Q: The target is an HTH arsR-type domain-containing protein: MFNELDPILNSPVRLAVMSILLTVKHAQFNDLLKETQTTQGNLSHQLKKLQEAGYVQIQKTFKNNYPLTIIHISETGKKAFEVYVENIKTYLHLNENNT

The starting antibody Fv, numbered sequentially along each chain, is: VH: EVQLVQSGAEVKKPGSSVKVSCKASGGTFSNLDFSWVRQAPGQGLEWMGGILTKTDSTNYAQKFQGRVTITADESTSTAYMELSSLRSEDTAVYYCARVDDIGFFLLSWGQGTLVTVSS VL: NFMLTQPHSVSESPGKTVTISCTRSSGDIKSYVVYWYQQRPGSAPTTVIYRGDMRMSGVPDRFSGSIDSSSNSASLTISGLKTEDEADYYCQSYDNSSTDLVFGGGTKLTVL

Folding the sequences together gives this model.
């Protein structure tokens, strides 16, 4: 009945990051820092875990001479998040049945 | 572990150019990003610019725009910094440094290259 | 571009604690990444704190980094001071409001 929740996604900050990235095409590090309201060190640590899992890609750029770090969700990350959402529904007693 | 070895000290005349090399070993060169930082005698650290090797994308500090060129050569695993129109105030130790994969902080530093500009 | 202001020098006795400040001239320091570098006399700099509060491998746990939003500053704190900690310390930051990676002016730490 209760399927295992992905341990990479079963973290408040990592889950928030993935949720944001599914809503936008991409996000800058500073925007994610503002939205998640975590520390710089913690956000960097959590992004590294997501990258190591293959769930995000991190792009550095000097676009218009500005040093930017941009985070993209991968196809693997999208699929992992969808599975997580399906699995957590059982924990929250949410049913998707239509008549 | 990435190690950075820079070219030796140079003595230059005003108005000339200097090109400092930074040879990287350990790791995959195309995945390494570099910054160049200088330090005049008795002074602080001053960022000059950097390069993202994967895209060959560069950024230069406003102070050095038009005088500095930063390049990377994957075939020799070497990054370069060239500073033109040298003046006496360009006398400094020039460092290359490897840049972090997530941000732009400097992980490891070369040993430094003293460039002396004198008549 | 913004500026990072550090005290020119600080001193303290062995075994005590020292705090080196790094104050940002504009923008909210909490929204930006801050780094700390150590430079011993005659040597190249080394990185001690990255991403605001993380120590590089081999850096003693008596070194710590923190952010203070009320003063818009970052701090490097060194407890249990040792004579080997005598060095110059630089902070650095960057963000999307500046084309440059900005260094602080540096702080000379003397251990008496």

A: All structures and binding effects here are computed, not measured.

Q: What's the binding verdict on H:Phe104Met + L:Arg51His, in the heavy and light chains respectively?

A: Unfavorable: weaker predicted binding. In the parent sequence, H:Phe104 rests against target Lys60, Phe62, Pro67 and Leu68, and L:Arg51 against target Gly41 and Ser44. The variant cannot be placed reliably, so the cause is unclear.

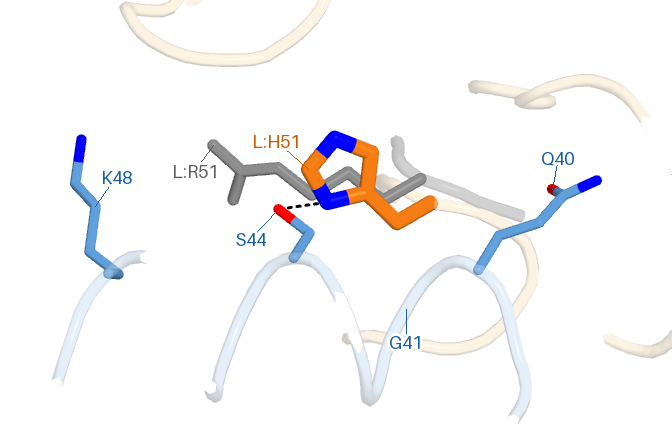
L:Arg51His near target Gly41, Ser44 and Lys48, with the old side chain gray, the new orange and target residues blue. In every panel, a dashed line is a polar contact in that particular model; the discussion ignores those that don't recur across predictions.

Q: Does H:Asn59Tyr + H:Val99Asp hurt binding?

A: Yes, predicted binding suffers badly. H:Asn59 normally contacts target Phe62 and hydrogen-bonds to the target's Asn65 backbone, while H:Val99 grazes target Lys60. No dependable pose shows what their replacements do.

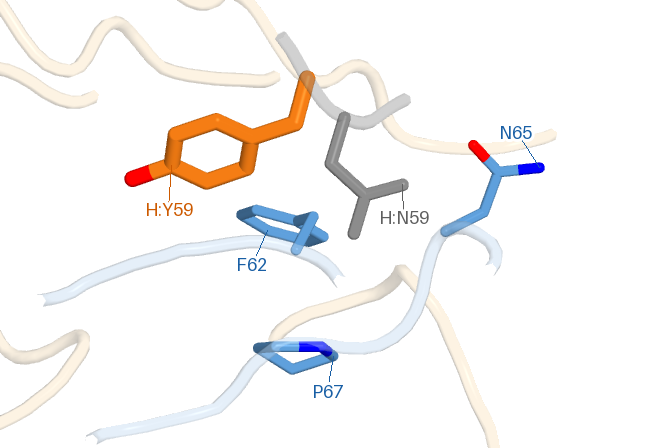
H:Asn59Tyr near target Phe62, Asn65 and Pro67.

Q: Might H:Val99Glu be expected to bind more poorly?

A: No; it should bind better, and becomes the parent sequence. Glutamate turns a glancing contact with target Lys60 into a salt bridge, which probably outweighs the loss of L:Val34's backbone hydrogen bond to target Gln40.

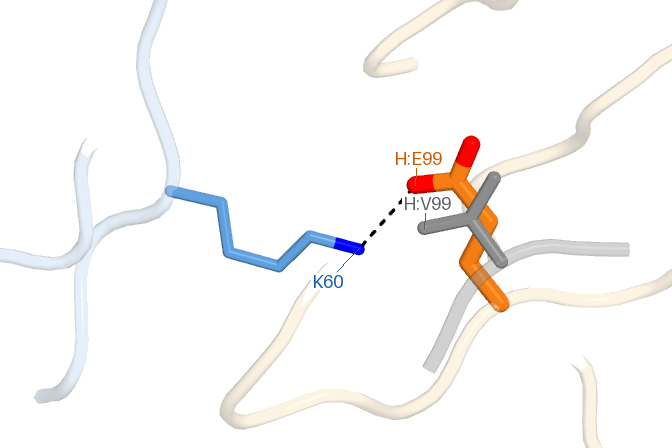
H:Val99Glu beside target Lys60.

Q: What's the verdict on H:Leu106Phe + L:Ser31Leu + L:Val33Leu?

A: Favorable: stronger predicted binding, so all three carry forward. Both light-chain positions give up backbone hydrogen bonds to target Gln40, but L:Leu31 meets target Lys34 and L:Leu33 reaches target Phe29. Added hydrophobic packing may help, though H:106, without steady target contact before or after, could contribute indirectly.

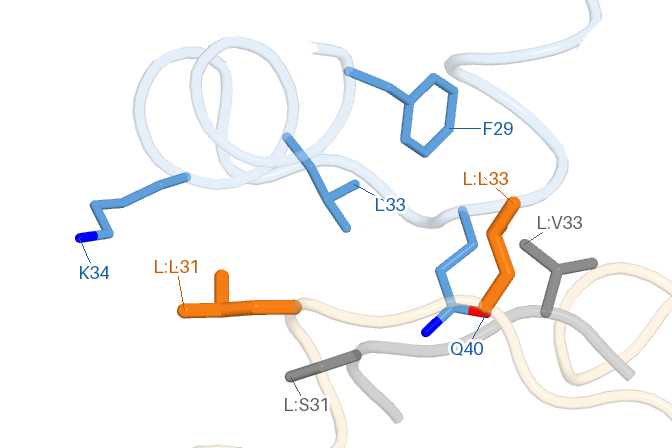
L:Val33Leu and L:Ser31Leu with target Phe29, Leu33, Lys34 and Gln40.

Q: Does H:Gly103Asp + H:Phe104Tyr + L:Thr99Phe hurt binding?

A: Yes, a large loss is predicted. Tyrosine adds hydrogen bonds to the target backbone, but H:103 loses its backbone bond to target Lys60, L:99 leaves target Tyr66, and H:Ile102 leaves target Phe29 and Ser44. Replacing the flexible glycine may distort the loop.

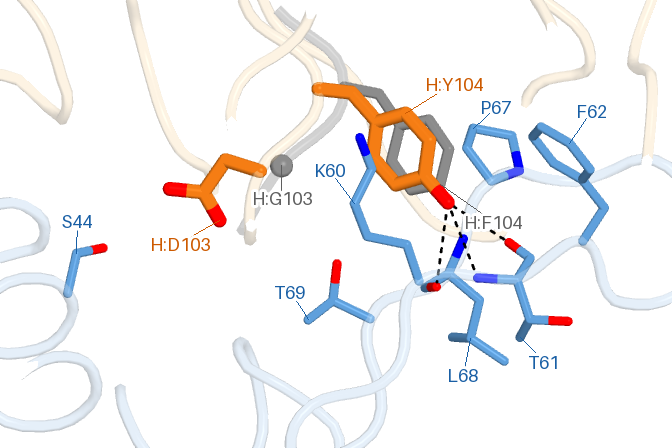
H:Phe104Tyr and H:Gly103Asp near target Lys60, Thr61 and Leu68.

Q: Might L:Asp95Phe + L:Asn96Asp bind more poorly?

A: No; better binding is expected, and both join the parent sequence. L:96 switches its hydrogen bond from target Gln28 to Asn30, L:95 still only brushes target Pro67, and H:Ser57 gains contact with target Phe62. Neither substitution can be credited alone.

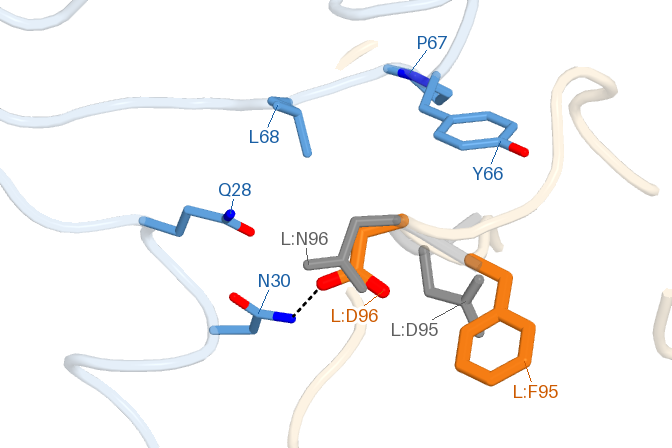
L:Asn96Asp and L:Asp95Phe near target Gln28, Asn30 and Pro67.

Q: What's the verdict on H:Phe105Gly + L:Asp96Asn?

A: Very favorable: much stronger predicted binding, making this the parent sequence. The restored asparagine bonds to target Gln28 again, L:Thr99 loses its packing against target Asn65 and Tyr66, and neither residue at H:105 steadily touches the target. These contacts don't explain so large a gain.

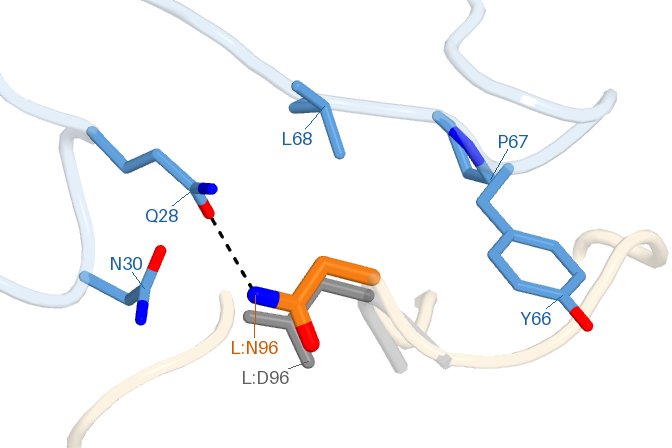
L:Asp96Asn near target Gln28 and Asn30.

Q: Does H:Phe104Trp + L:Lys30Arg + L:Phe95Asp hurt binding?

A: No, predicted binding is essentially unchanged, and the parent sequence stays. Tryptophan keeps phenylalanine's contacts and hydrogen-bonds to target Thr69, arginine bonds to the target backbone at Leu33 and Thr38, and L:95 remains peripheral. The extra bonds bring no net benefit.

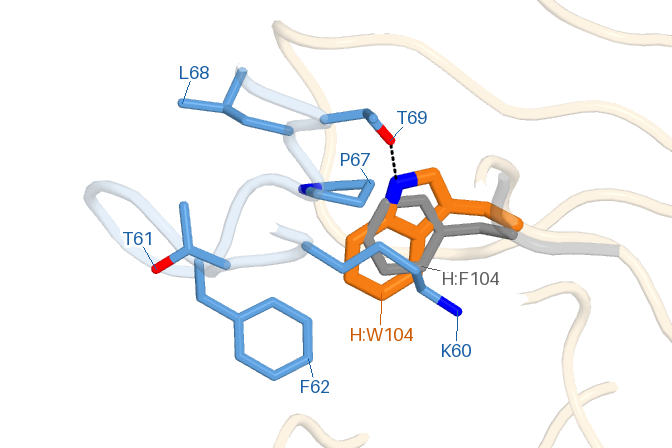
H:Phe104Trp among target Lys60, Phe62, Pro67 and Thr69.

Q: Might H:Thr58Met + H:Phe104Trp + L:Lys30Asp bind more poorly?

A: No; similar binding is expected, and none is kept. Tryptophan again reaches target Thr69, and H:58 still skims target Phe62. L:30 holds target Gln40 through its backbone, which may explain why charge reversal is tolerated.

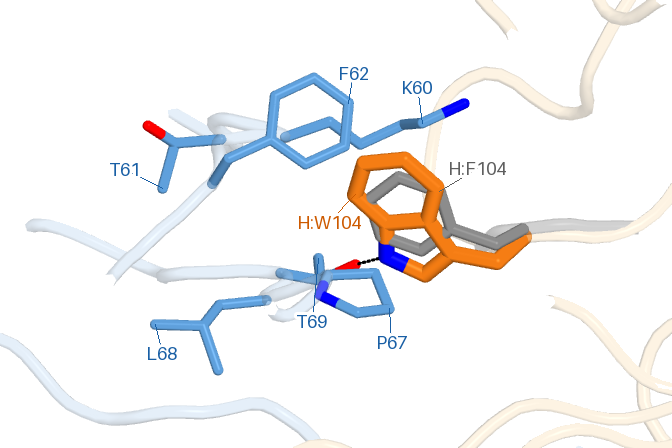
H:Phe104Trp with target Thr61, Phe62, Leu68 and Thr69.

Q: What's the verdict on H:Asn59Phe + L:Ser97Leu?

A: Unfavorable: far weaker predicted binding, with no trustworthy pose. L:Ser97 only grazes target Tyr66, whereas H:Asn59 makes a hydrogen bond to target Asn65 that a phenylalanine side chain cannot. Together with the H:Asn59Tyr design, this suggests rings fit poorly here, though neither design isolates that change.

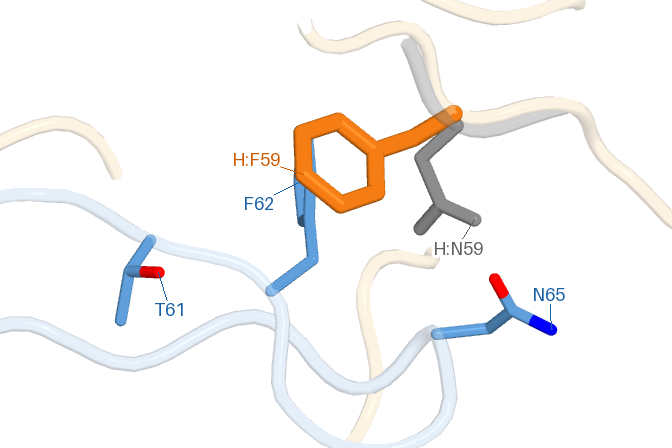
H:Asn59Phe laid onto the parent's pose, near target Thr61, Phe62 and Asn65.

Q: Does H:Phe104Tyr + L:Gly52Arg hurt binding?

A: Yes, severely, by prediction. The parent has H:Phe104 nestled against the target's strands and L:Gly52's backbone bonded to target Gln40; the variant's placement is uncertain. Both H:Phe104Tyr designs also replace a glycine, so tyrosine's share is unknown.

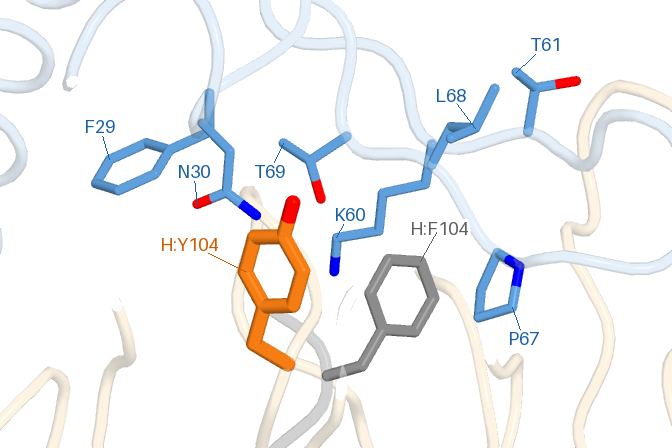
H:Phe104Tyr near target Phe29, Lys60, Pro67 and Leu68.

Q: Might H:Ile102Tyr + L:Ser98Leu bind more poorly?

A: Yes, poorer binding is expected. Tyrosine gains hydrogen bonds to target Gln51 and the Lys48 backbone but lacks isoleucine's contact with target Phe29, and H:Asp101 loses its salt bridge to target Lys48. L:98 stays marginal, so the bulkier ring may be responsible.

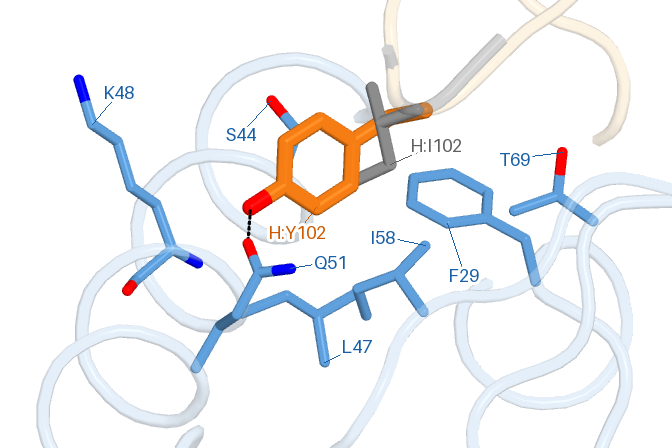
H:Ile102Tyr among target Phe29, Leu47, Lys48 and Gln51.

Q: What's the verdict on H:Thr58Val + H:Asn59Gln?

A: Indifferent: no real predicted change, so the parent sequence stands. Glutamine, another amide, preserves asparagine's contacts and adds a hydrogen bond to target Asn65. H:58 still hardly meets target Phe62, while H:Ser57 slips off it.

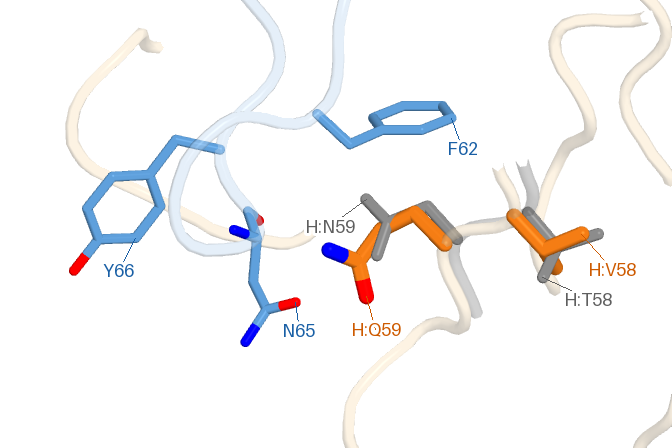
H:Asn59Gln and H:Thr58Val near target Phe62, Asn65 and Tyr66.

Q: Does L:Ile29Thr + L:Tyr32Phe + L:Gly52Asp hurt binding?

A: Yes, modelled binding falls sharply. L:29 and L:32 keep their backbone bonds to target Gln40, but L:32 leaves target Asn30. Aspartate engages Gln40 by its side chain, while L:Val34 loses its bond there and L:Arg51 loses contacts with target Gly41 and Ser44. A side chain at L:52 may disturb this network.

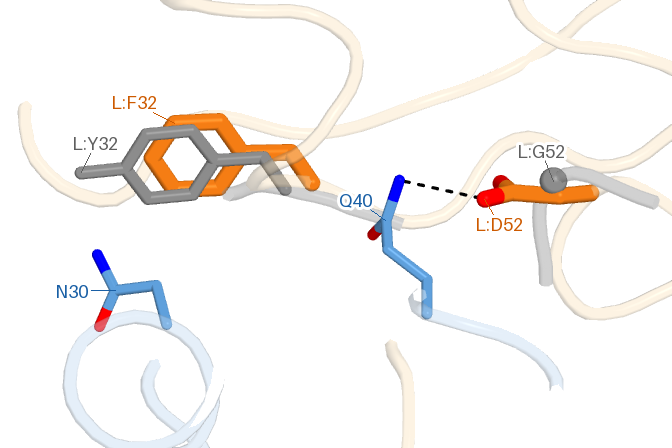
L:Tyr32Phe and L:Gly52Asp with target Asn30 and Gln40.

Q: Might H:Asp100Arg + L:Asn96Asp bind more poorly?

A: Yes, much poorer binding is expected. H:100 loses its backbone bond to target Lys60, and L:96 trades target Gln28 for Asn30 and Leu68. Since L:Asn96Asp also appears in an improved design, positive charge near Lys60 is suspect, though both may contribute.

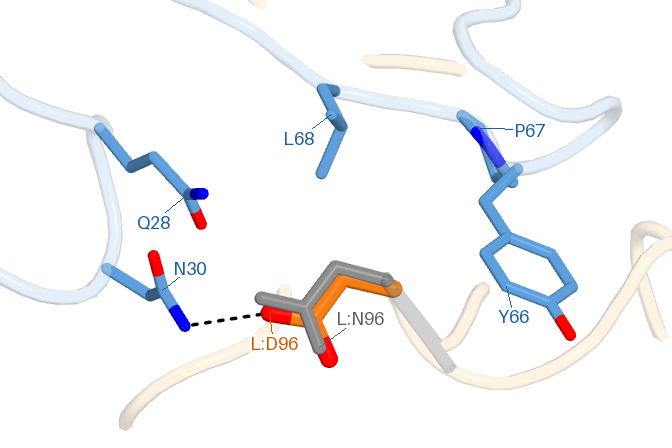
L:Asn96Asp near target Gln28, Asn30 and Leu68.

Q: What's the verdict on H:Ser57Ala + L:Lys30Glu?

A: Indifferent: predicted binding holds level, and neither is kept. Alanine lies against target Phe62 as serine does, and L:30 retains its backbone bond to target Gln40, so neither hydroxyl nor positive charge seems necessary.

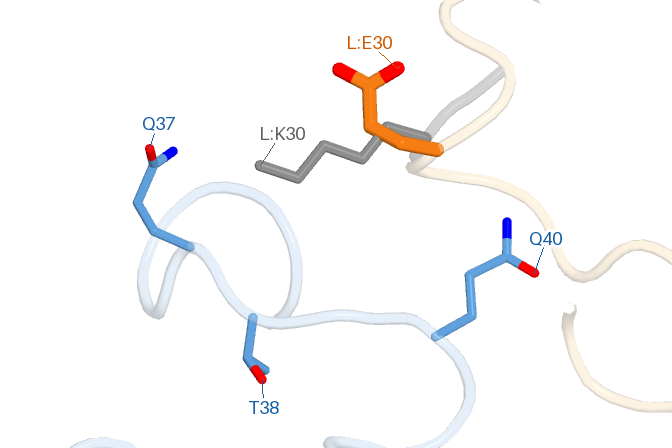
L:Lys30Glu near target Gln37, Thr38 and Gln40.

Q: Does H:Leu52Trp + L:Leu33Ser + L:Asp53His hurt binding?

A: Yes, it weakens predicted binding. Tryptophan lacks leucine's contact with target Thr61, and serine scarcely reaches target Phe29 and Gln40. The lost packing apparently outweighs histidine's new hydrogen bonds to target Thr39 and Gly41.

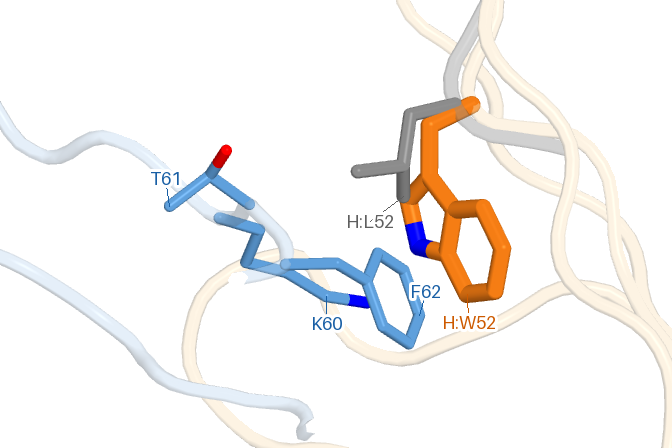
H:Leu52Trp beside target Lys60, Thr61 and Phe62.

Q: Which design ranks highest overall?

A: The one carrying H:Val99Glu + H:Phe105Gly + H:Leu106Phe + L:Ser31Leu + L:Val33Leu + L:Asp95Phe. It has a confidently modelled interface and is predicted to bind far better than the start: VH: EVQLVQSGAEVKKPGSSVKVSCKASGGTFSNLDFSWVRQAPGQGLEWMGGILTKTDSTNYAQKFQGRVTITADESTSTAYMELSSLRSEDTAVYYCAREDDIGFGFLSWGQGTLVTVSS VL: NFMLTQPHSVSESPGKTVTISCTRSSGDIKLYLVYWYQQRPGSAPTTVIYRGDMRMSGVPDRFSGSIDSSSNSASLTISGLKTEDEADYYCQSYFNSSTDLVFGGGTKLTVL

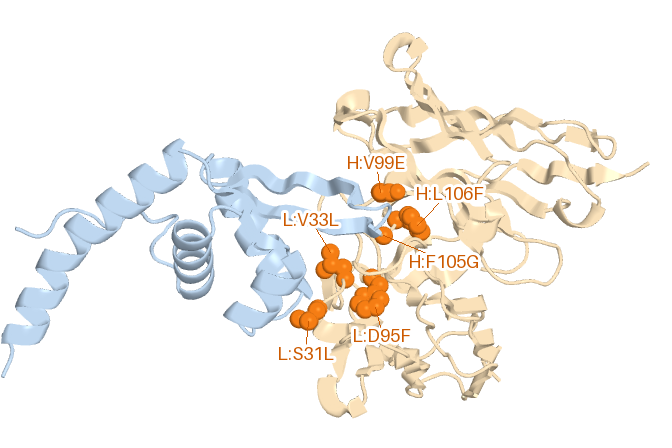
The final complex, target pale blue and binder pale orange, with side chains that differ from the start as orange spheres.

Q: What does this target want from a binder?

A: The predictions favor acidic partners for its lysines: H:Asp33 and H:Glu99 for target Lys60, and H:Asp101 for target Lys48. Only the glutamate's benefit is shown in isolation. They also favor aliphatic packing from H:Leu52, H:Ile102, L:Leu31 and L:Leu33, phenylalanine or tryptophan at H:104, and an amide at H:59. Target Gln40 is held largely by light-chain backbone, and L:30 accepts either charge.

Judging from combined substitutions, the predictions argue against replacing H:Gly103 or L:Gly52, putting rings at H:59 or H:102, shrinking L:33 to serine, or placing arginine at H:100.